An antibody approaching this site on the STAS domain of RsbRB, an RsbT co-antagonist protein from Bacillus subtilis, faced a mixed chemical problem. Acidic loops lay beside helices bearing both greasy and polar side chains, and any polar group that lost its water on binding needed a new partner in return. All structures and binding effects described here were predicted by computation, not measured in a laboratory.

Target sequence: SSPVITLSKSTALLPLVGDIDTERAKFILENTLQACAKRRVEHLLIDLSGVVVVDTMVAHQIFKLIEALNLIGVRSTLSGIRPEIAQTAVQLGIDFSNITIKTNLAQALNYH

Starting antibody Fv: VH: QITLKESGPTLVKPTQTLTLTCTVSGFSLSRSTVHWIRQPPGKALEWLGVINNRGDTVYNAAFMSRLTITKDNSKNQVVLTMNNMDPVDTATYYCARFDIGRMILDYWGQGTLVTVSS VL: DIQMTQSPSSLSASVGDRVTITCKASQDIRYNLAWYQQKPGKAPKLLIYDASTRYTGVPDRFSGSGYGTDFTFTISSLQPEDIATYFCQQYARIQYTFGQGTKLEIK

Structure prediction before any mutation:
């Protein structure tokens, strides 16, 4: 699993690496929600640059995580997803309009 | 109960335009994504395109020059229009609901066979 | 487009037999693979998604496995009602593509 890394009192980083299948995505969701709630995170940076393949299924799994985080008051910034993949996810009906997306982690760190 | 049903002409002449209507029930079309797929007799299924909850469309590149998908949320209808029909377009045409939670096609209509011949 | 190639194209087996059908993708699709059953004159019925997850209500004798490009669908003990054509489908890319199908008959 990927640990939630504290960056400041209210901001944390979730650096995802490797392959994200359905079981791992469920585990990431549960652990991330618990960690963010326990540490009272207000803003979570989610970076996908270490994920082996970022396809529309990964995008959807991350969307479910972001929606769950929003329900507990955590804002999300997503980095490491190619625009083509994000566009395809939108075309399938996934709503990315309320999510900040940055090209890479450096930009996400600078603008959160 | 979720259902989809295709309707329209069963016989079309070459060069004519095909219009098929998918009537849905048991779910809200304004919050749902619907695909069109066809199956030529004895052949593999061919994906034609999709219309999402917002009305955005994506078409199979092989058909995009002559294919249009539209919808009317208030009538629970998704409409497929395909121009310049040819005998090779003879197929059973299906509409199917996209389950966004699983990213799969979970409910299919019964299909309607469209024959293109003179 | 991602090409999906099934093997065999047809298969004849006895009730109670273990049946195996394979599907090969021309590109890595990870686990984004579904299996459908289609009986004559009817729409495809979803059996397996995410390569190995049974859809709601599907009997335990149906299973799937695989990751990447090589996938297997298995009926552990063939029943008379399993006569059908079986298709795989990739959904890793929006240009969805289907295998050509395997026609299953009972001896």

Numbering runs sequentially along each chain and follows no antibody scheme. Binder residues are marked HC (heavy chain) or LC (light chain), and unmarked residues belong to the target. Each candidate was made from the template, meaning the best design so far, beginning with the starting antibody.

The first candidate carried HC F98L, replacing a CDR-H3 phenylalanine that rested against Leu92. It was predicted to bind far more weakly, and no reliable binding arrangement emerged. Leucine is hydrophobic too, so the ring's size or flat shape may have mattered.

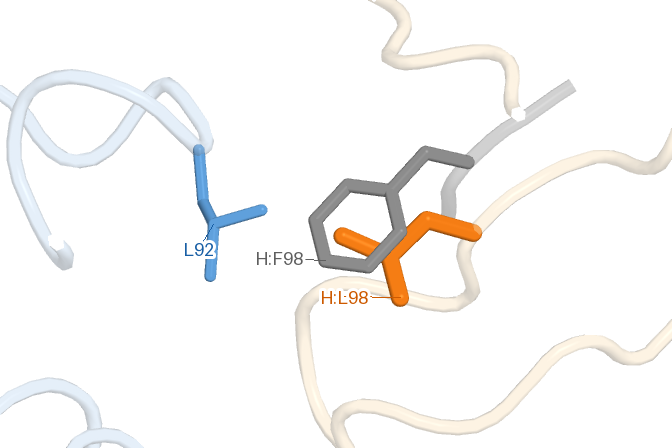
HC F98L beside Leu92, with the old side chain in gray, the new one in orange and the target residue in blue. Throughout, dashed lines are the polar contacts of just the one model drawn; the description keeps to bonds found in a majority of the models.

HC N52T was paired with LC Y96L. HC Asn52, in CDR-H2, had hydrogen-bonded to the backbone of Val90 and Gln91 and leaned on Gln91, while LC Tyr96, in CDR-L3, only grazed Leu92. The modelled interaction became much weaker, and the antibody could not be placed with confidence. Threonine can form hydrogen bonds, but its shorter, branched side chain may not have reached that backbone. The tyrosine's loss could also have contributed.

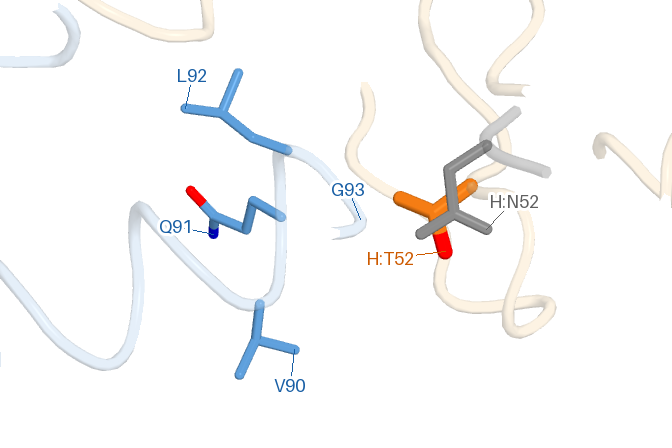
HC N52T with target residues Val90, Gln91, Leu92 and Gly93.

Next came HC L29P in CDR-H1 with HC G101D in CDR-H3. The leucine had made no lasting contact with the target, and the glycine merely brushed His60 and Lys64. This candidate was predicted to bind more tightly and became the template. Neither new residue held a steady contact, but the antibody shifted on the target. HC Thr33 moved its hydrogen bond from the backbone of Leu92 to that of Gln91, and HC Asn52 left Gln91 to nestle against Val90 and Gly93. Adding proline and removing glycine both restrict a backbone, so altered loop shapes were a plausible cause, though neither change was tested alone.

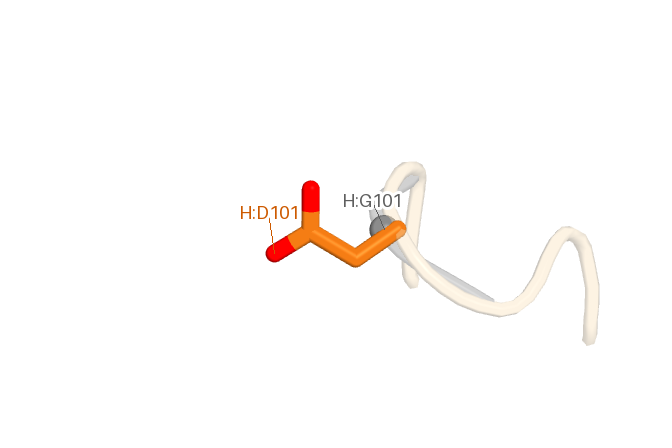
HC G101D, with the old binder laid onto the new pose and no target residue near enough to draw.

HC T57D altered a CDR-H2 threonine in glancing contact with Val90. The modelled interaction probably got weaker, so the change was set aside. The aspartate still only skimmed Val90. Elsewhere, HC Ile100 settled against His60, LC Arg30 moved a hydrogen bond from the backbone of Ile20 to that of Val53, and LC Asp28 came close to Asp19. Repulsion between those aspartates may have been a cost, but its link to the change was unclear.

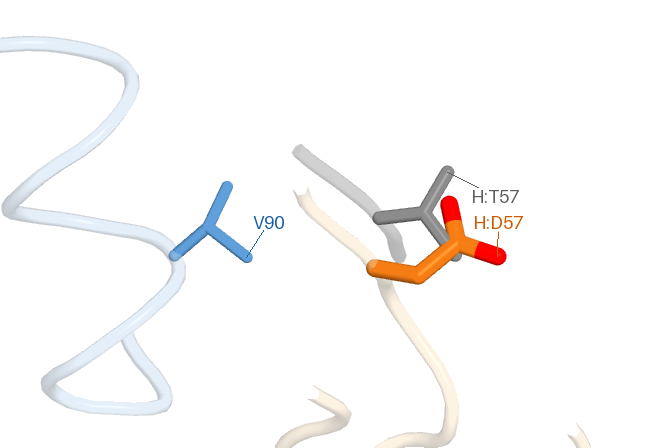
HC T57D next to target Val90.

Another candidate combined HC F98L with LC N32L. In this template HC Phe98 lay against Gln91 and Leu92, and LC Asn32, in CDR-L1, hydrogen-bonded to Asp55. The pair was predicted to bind more weakly and was dropped. HC Leu98 kept Gln91 but lost Leu92, while LC Leu32 pressed against Asp55 and Met57. HC His35 and HC Met103 gained contact with Gln91, but the methionine left Thr56 and His60, and LC Arg30 lost its salt bridge to Asp19. Covering a carboxylate with a side chain that cannot hydrogen-bond is usually costly, and may have added to the effect of losing the ring.

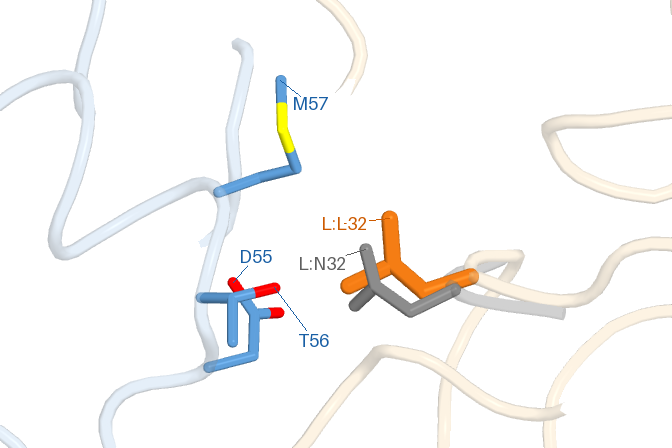
LC N32L with target residues Asp55, Thr56 and Met57.

HC M103K changed the CDR-H3 methionine seated among Thr56, Met57, His60 and Leu92. The modelled interaction weakened greatly, and the template stood. Lysine still lay against Thr56, Met57 and His60, but no longer against Leu92. Both side chains are long and flexible, so the likely difficulty was lysine's charge, placed in a partly hydrophobic spot without an acidic partner.

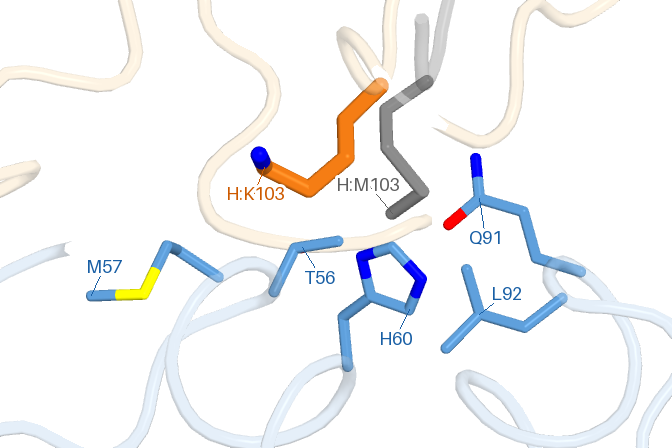
HC M103K among target residues Thr56, Met57, His60, Gln91 and Leu92.

HC N52L and LC R30M were tried together. HC Asn52 had hydrogen-bonded to the Val90 backbone and sat against Val90 and Gly93. LC Arg30, in CDR-L1, had formed salt bridges with Asp19 and Asp55, hydrogen-bonded to the Ile20 backbone and rested on Asp21. Predicted binding was far weaker, with no dependable pose, and neither change was kept. Each replaced a hydrogen-bond donor with a nonpolar side chain, plausibly leaving target oxygens unpartnered, but their effects could not be separated.

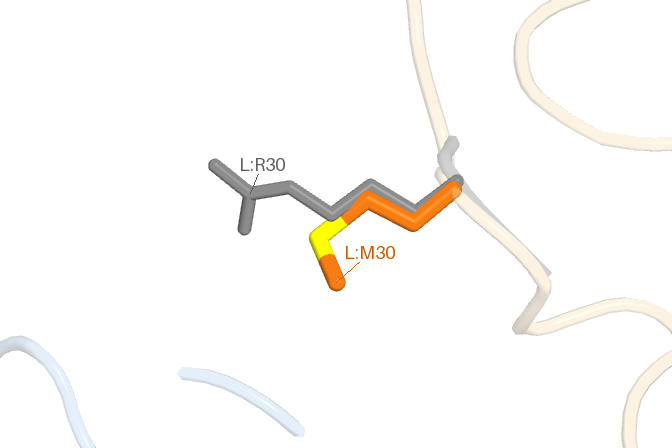
LC R30M, with the old binder superimposed on the new pose and no target residue within drawing distance.

The following candidate joined LC R30K to LC Y96S. The arginine had bridged Asp19 and Asp55, and the tyrosine by now hydrogen-bonded to Gln91. The modelled interaction got weaker, leaving the template unchanged. Lysine reproduced the arginine's contacts, including the salt bridges, whereas serine had no steady contact with the target. New hydrogen bonds from HC His35 to Gln91 and from the HC Ile100 backbone to His60 did not compensate. The contacts pointed toward the missing tyrosine, although lysine might also have held the aspartates less well than arginine's broad guanidinium group.

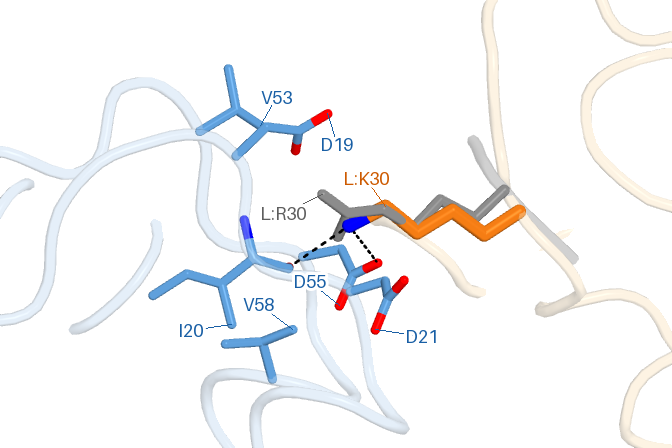
LC R30K with target residues including Asp19, Ile20, Asp21 and Asp55.

LC R30Y replaced the same salt-bridging arginine, this time alongside LC R93K, at a CDR-L3 position that just skimmed Thr56. This candidate was predicted to bind much more weakly and was discarded. Its placement was too uncertain to assign contacts. Tyrosine cannot supply a positive charge, which was a likely cause: lysine at LC position 30 had retained a pose, while methionine and tyrosine had not. Each of those variants, however, came with a second change.

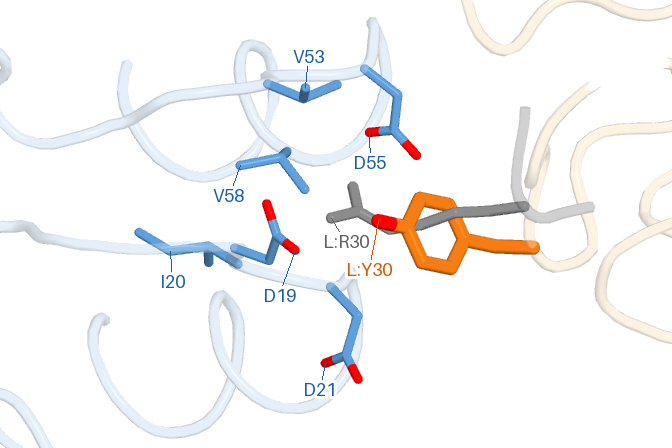
LC R30Y with target residues including Asp19, Asp21, Val53 and Asp55.

LC N32F was combined with LC A92D. The asparagine had hydrogen-bonded to Asp55, and the CDR-L3 alanine had shared a backbone-to-backbone hydrogen bond with Thr56. The modelled interaction became far weaker, no trustworthy arrangement was found, and the template was retained. A bulky ring could have crowded Asp55 while depriving it of a partner, and a new carboxylate could have been repelled by this acidic region. Either or both might have been responsible.

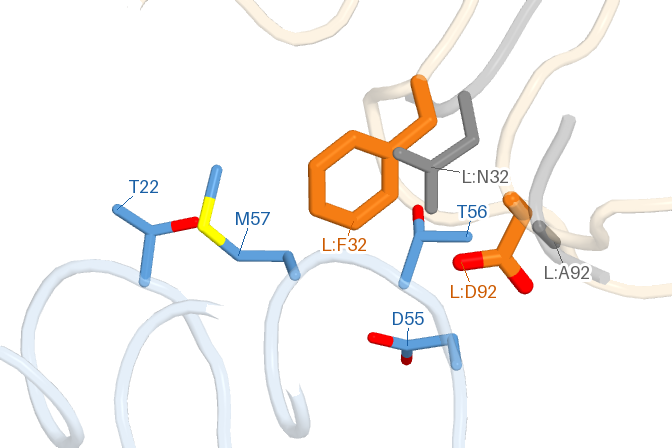
LC A92D and LC N32F with target residues Thr22, Asp55, Thr56 and Met57.

HC I100T and LC I94L each replaced an isoleucine, the first in CDR-H3 against Leu92 and the second in CDR-L3 against Gln87 and Gln91. The modelled interaction got stronger, and both changes entered the template. HC Thr100 only brushed His60 and Leu92, LC Leu94 kept the same glutamine neighbors, and LC Arg30 no longer rested on Asp21. These contacts did not explain the gain. Leucine's different branching may have fitted better, or threonine may have suited a partly exposed position.

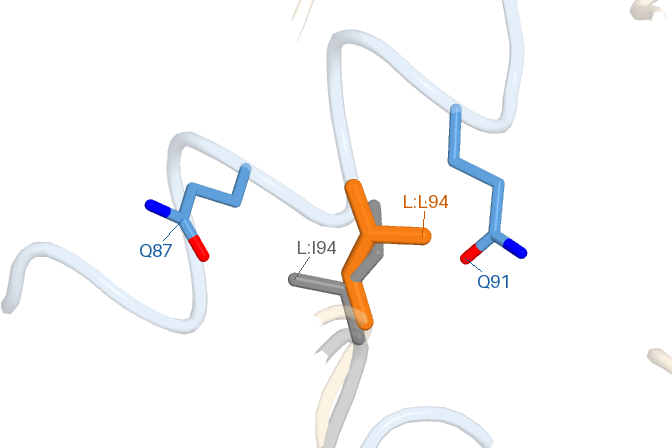
LC I94L beside target Gln87 and Gln91.

LC Y31R exchanged a CDR-L1 tyrosine that had hydrogen-bonded to Thr22. The candidate was predicted to bind slightly more tightly and was carried forward as the template. The arginine made only marginal contact with Glu23, while its neighbor LC Arg30 regained its place against Asp21. Extra positive charge near an acidic stretch may have helped a little, even without a salt bridge.

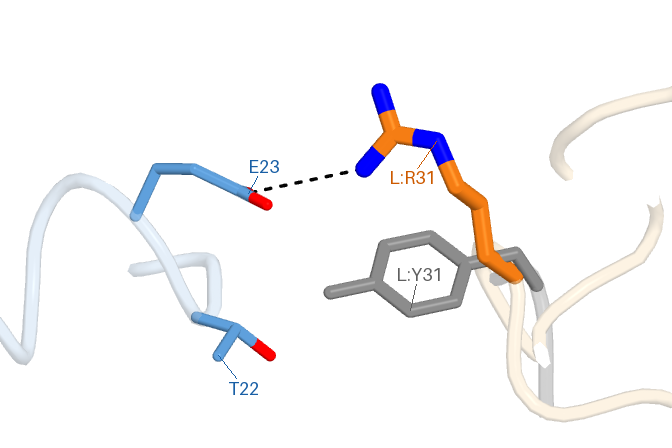
LC Y31R near target Thr22 and Glu23.

HC V58L was paired with HC M103F. The CDR-H2 valine had lain against Gln87 and Val90, and the methionine against Thr56, Met57, His60 and Leu92. Predicted binding weakened sharply, so neither was adopted. Yet leucine kept the valine's partners, and phenylalanine kept the methionine's while also reaching Thr88 and Gln91. The contacts alone did not account for the loss. A rigid ring may have fitted poorly where methionine could bend, or the larger leucine may have caused crowding.

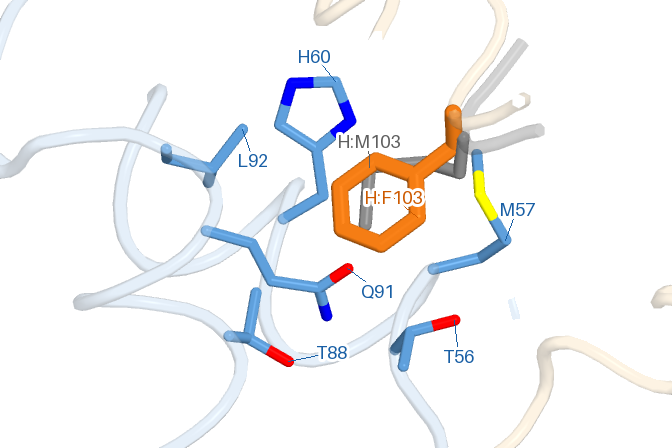
HC M103F among target residues Thr56, Met57, His60, Thr88, Gln91 and Leu92.

HC N52I, made alone, replaced the asparagine that hydrogen-bonded to the Val90 backbone and nestled against Val90 and Gly93. The modelled interaction got far weaker, with no reliable pose, and the change was rejected. Because threonine and leucine had met the same fate in paired changes, the position seemed to need the amide's particular reach and hydrogen-bonding geometry.

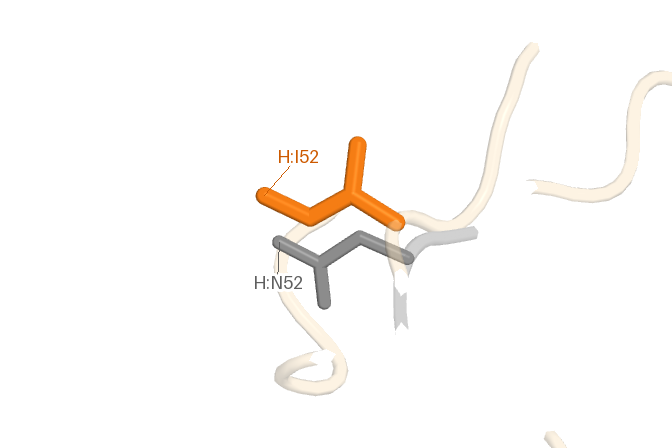
HC N52I, with the old binder overlaid on the new pose and no target residue close enough to show.

The best design was therefore the template carrying HC L29P, HC I100T, HC G101D, LC Y31R and LC I94L. It was predicted to bind far more tightly than the starting antibody, with moderate confidence in the modelled interface.

Final sequence: VH: QITLKESGPTLVKPTQTLTLTCTVSGFSPSRSTVHWIRQPPGKALEWLGVINNRGDTVYNAAFMSRLTITKDNSKNQVVLTMNNMDPVDTATYYCARFDTDRMILDYWGQGTLVTVSS VL: DIQMTQSPSSLSASVGDRVTITCKASQDIRRNLAWYQQKPGKAPKLLIYDASTRYTGVPDRFSGSGYGTDFTFTISSLQPEDIATYFCQQYARLQYTFGQGTKLEIK

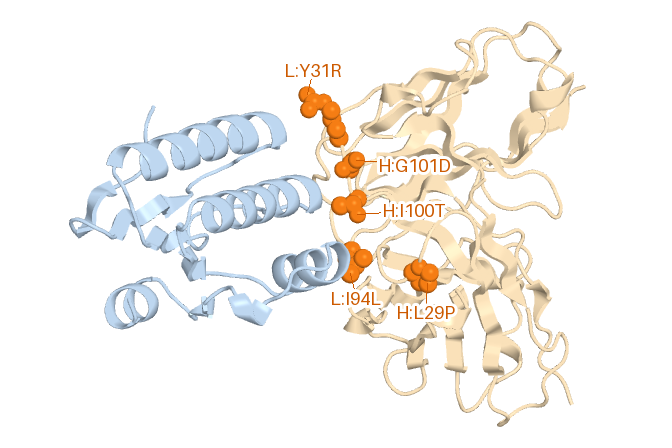
The whole final complex, with the target in pale blue, the binder in pale orange and side chains that differ from the start as orange spheres.

Overall, the predictions favored a binder that met the acidic loops with positive charge and hydrogen-bond donors: LC Arg30 for Asp19 and Asp55, and LC Asn32 for Asp55. They favored a flexible, uncharged HC Met103 among Thr56, Met57, His60 and Leu92, an amide at HC Asn52 for the Val90 backbone, and aromatic residues at HC Phe98 and, less certainly, LC Tyr96 beside Gln91. Single changes supported the preferences at those heavy-chain positions, whereas the light-chain preferences rested on paired changes. The final model also had salt bridges from HC Arg54 to Asp95 and from LC Arg93 to Glu84, backbone hydrogen bonds from LC Tyr91 and LC Ala92 to Thr56, and aliphatic contact from HC Val58 and LC Leu94 around Gln87.

The predictions argued against nonpolar replacements for the main polar partners, a lysine or possibly a rigid ring at HC position 103, and leucine in place of the ring at HC position 98. The candidates they favored left those central residues intact and combined changes at the margins of the interface with a conservative swap within it.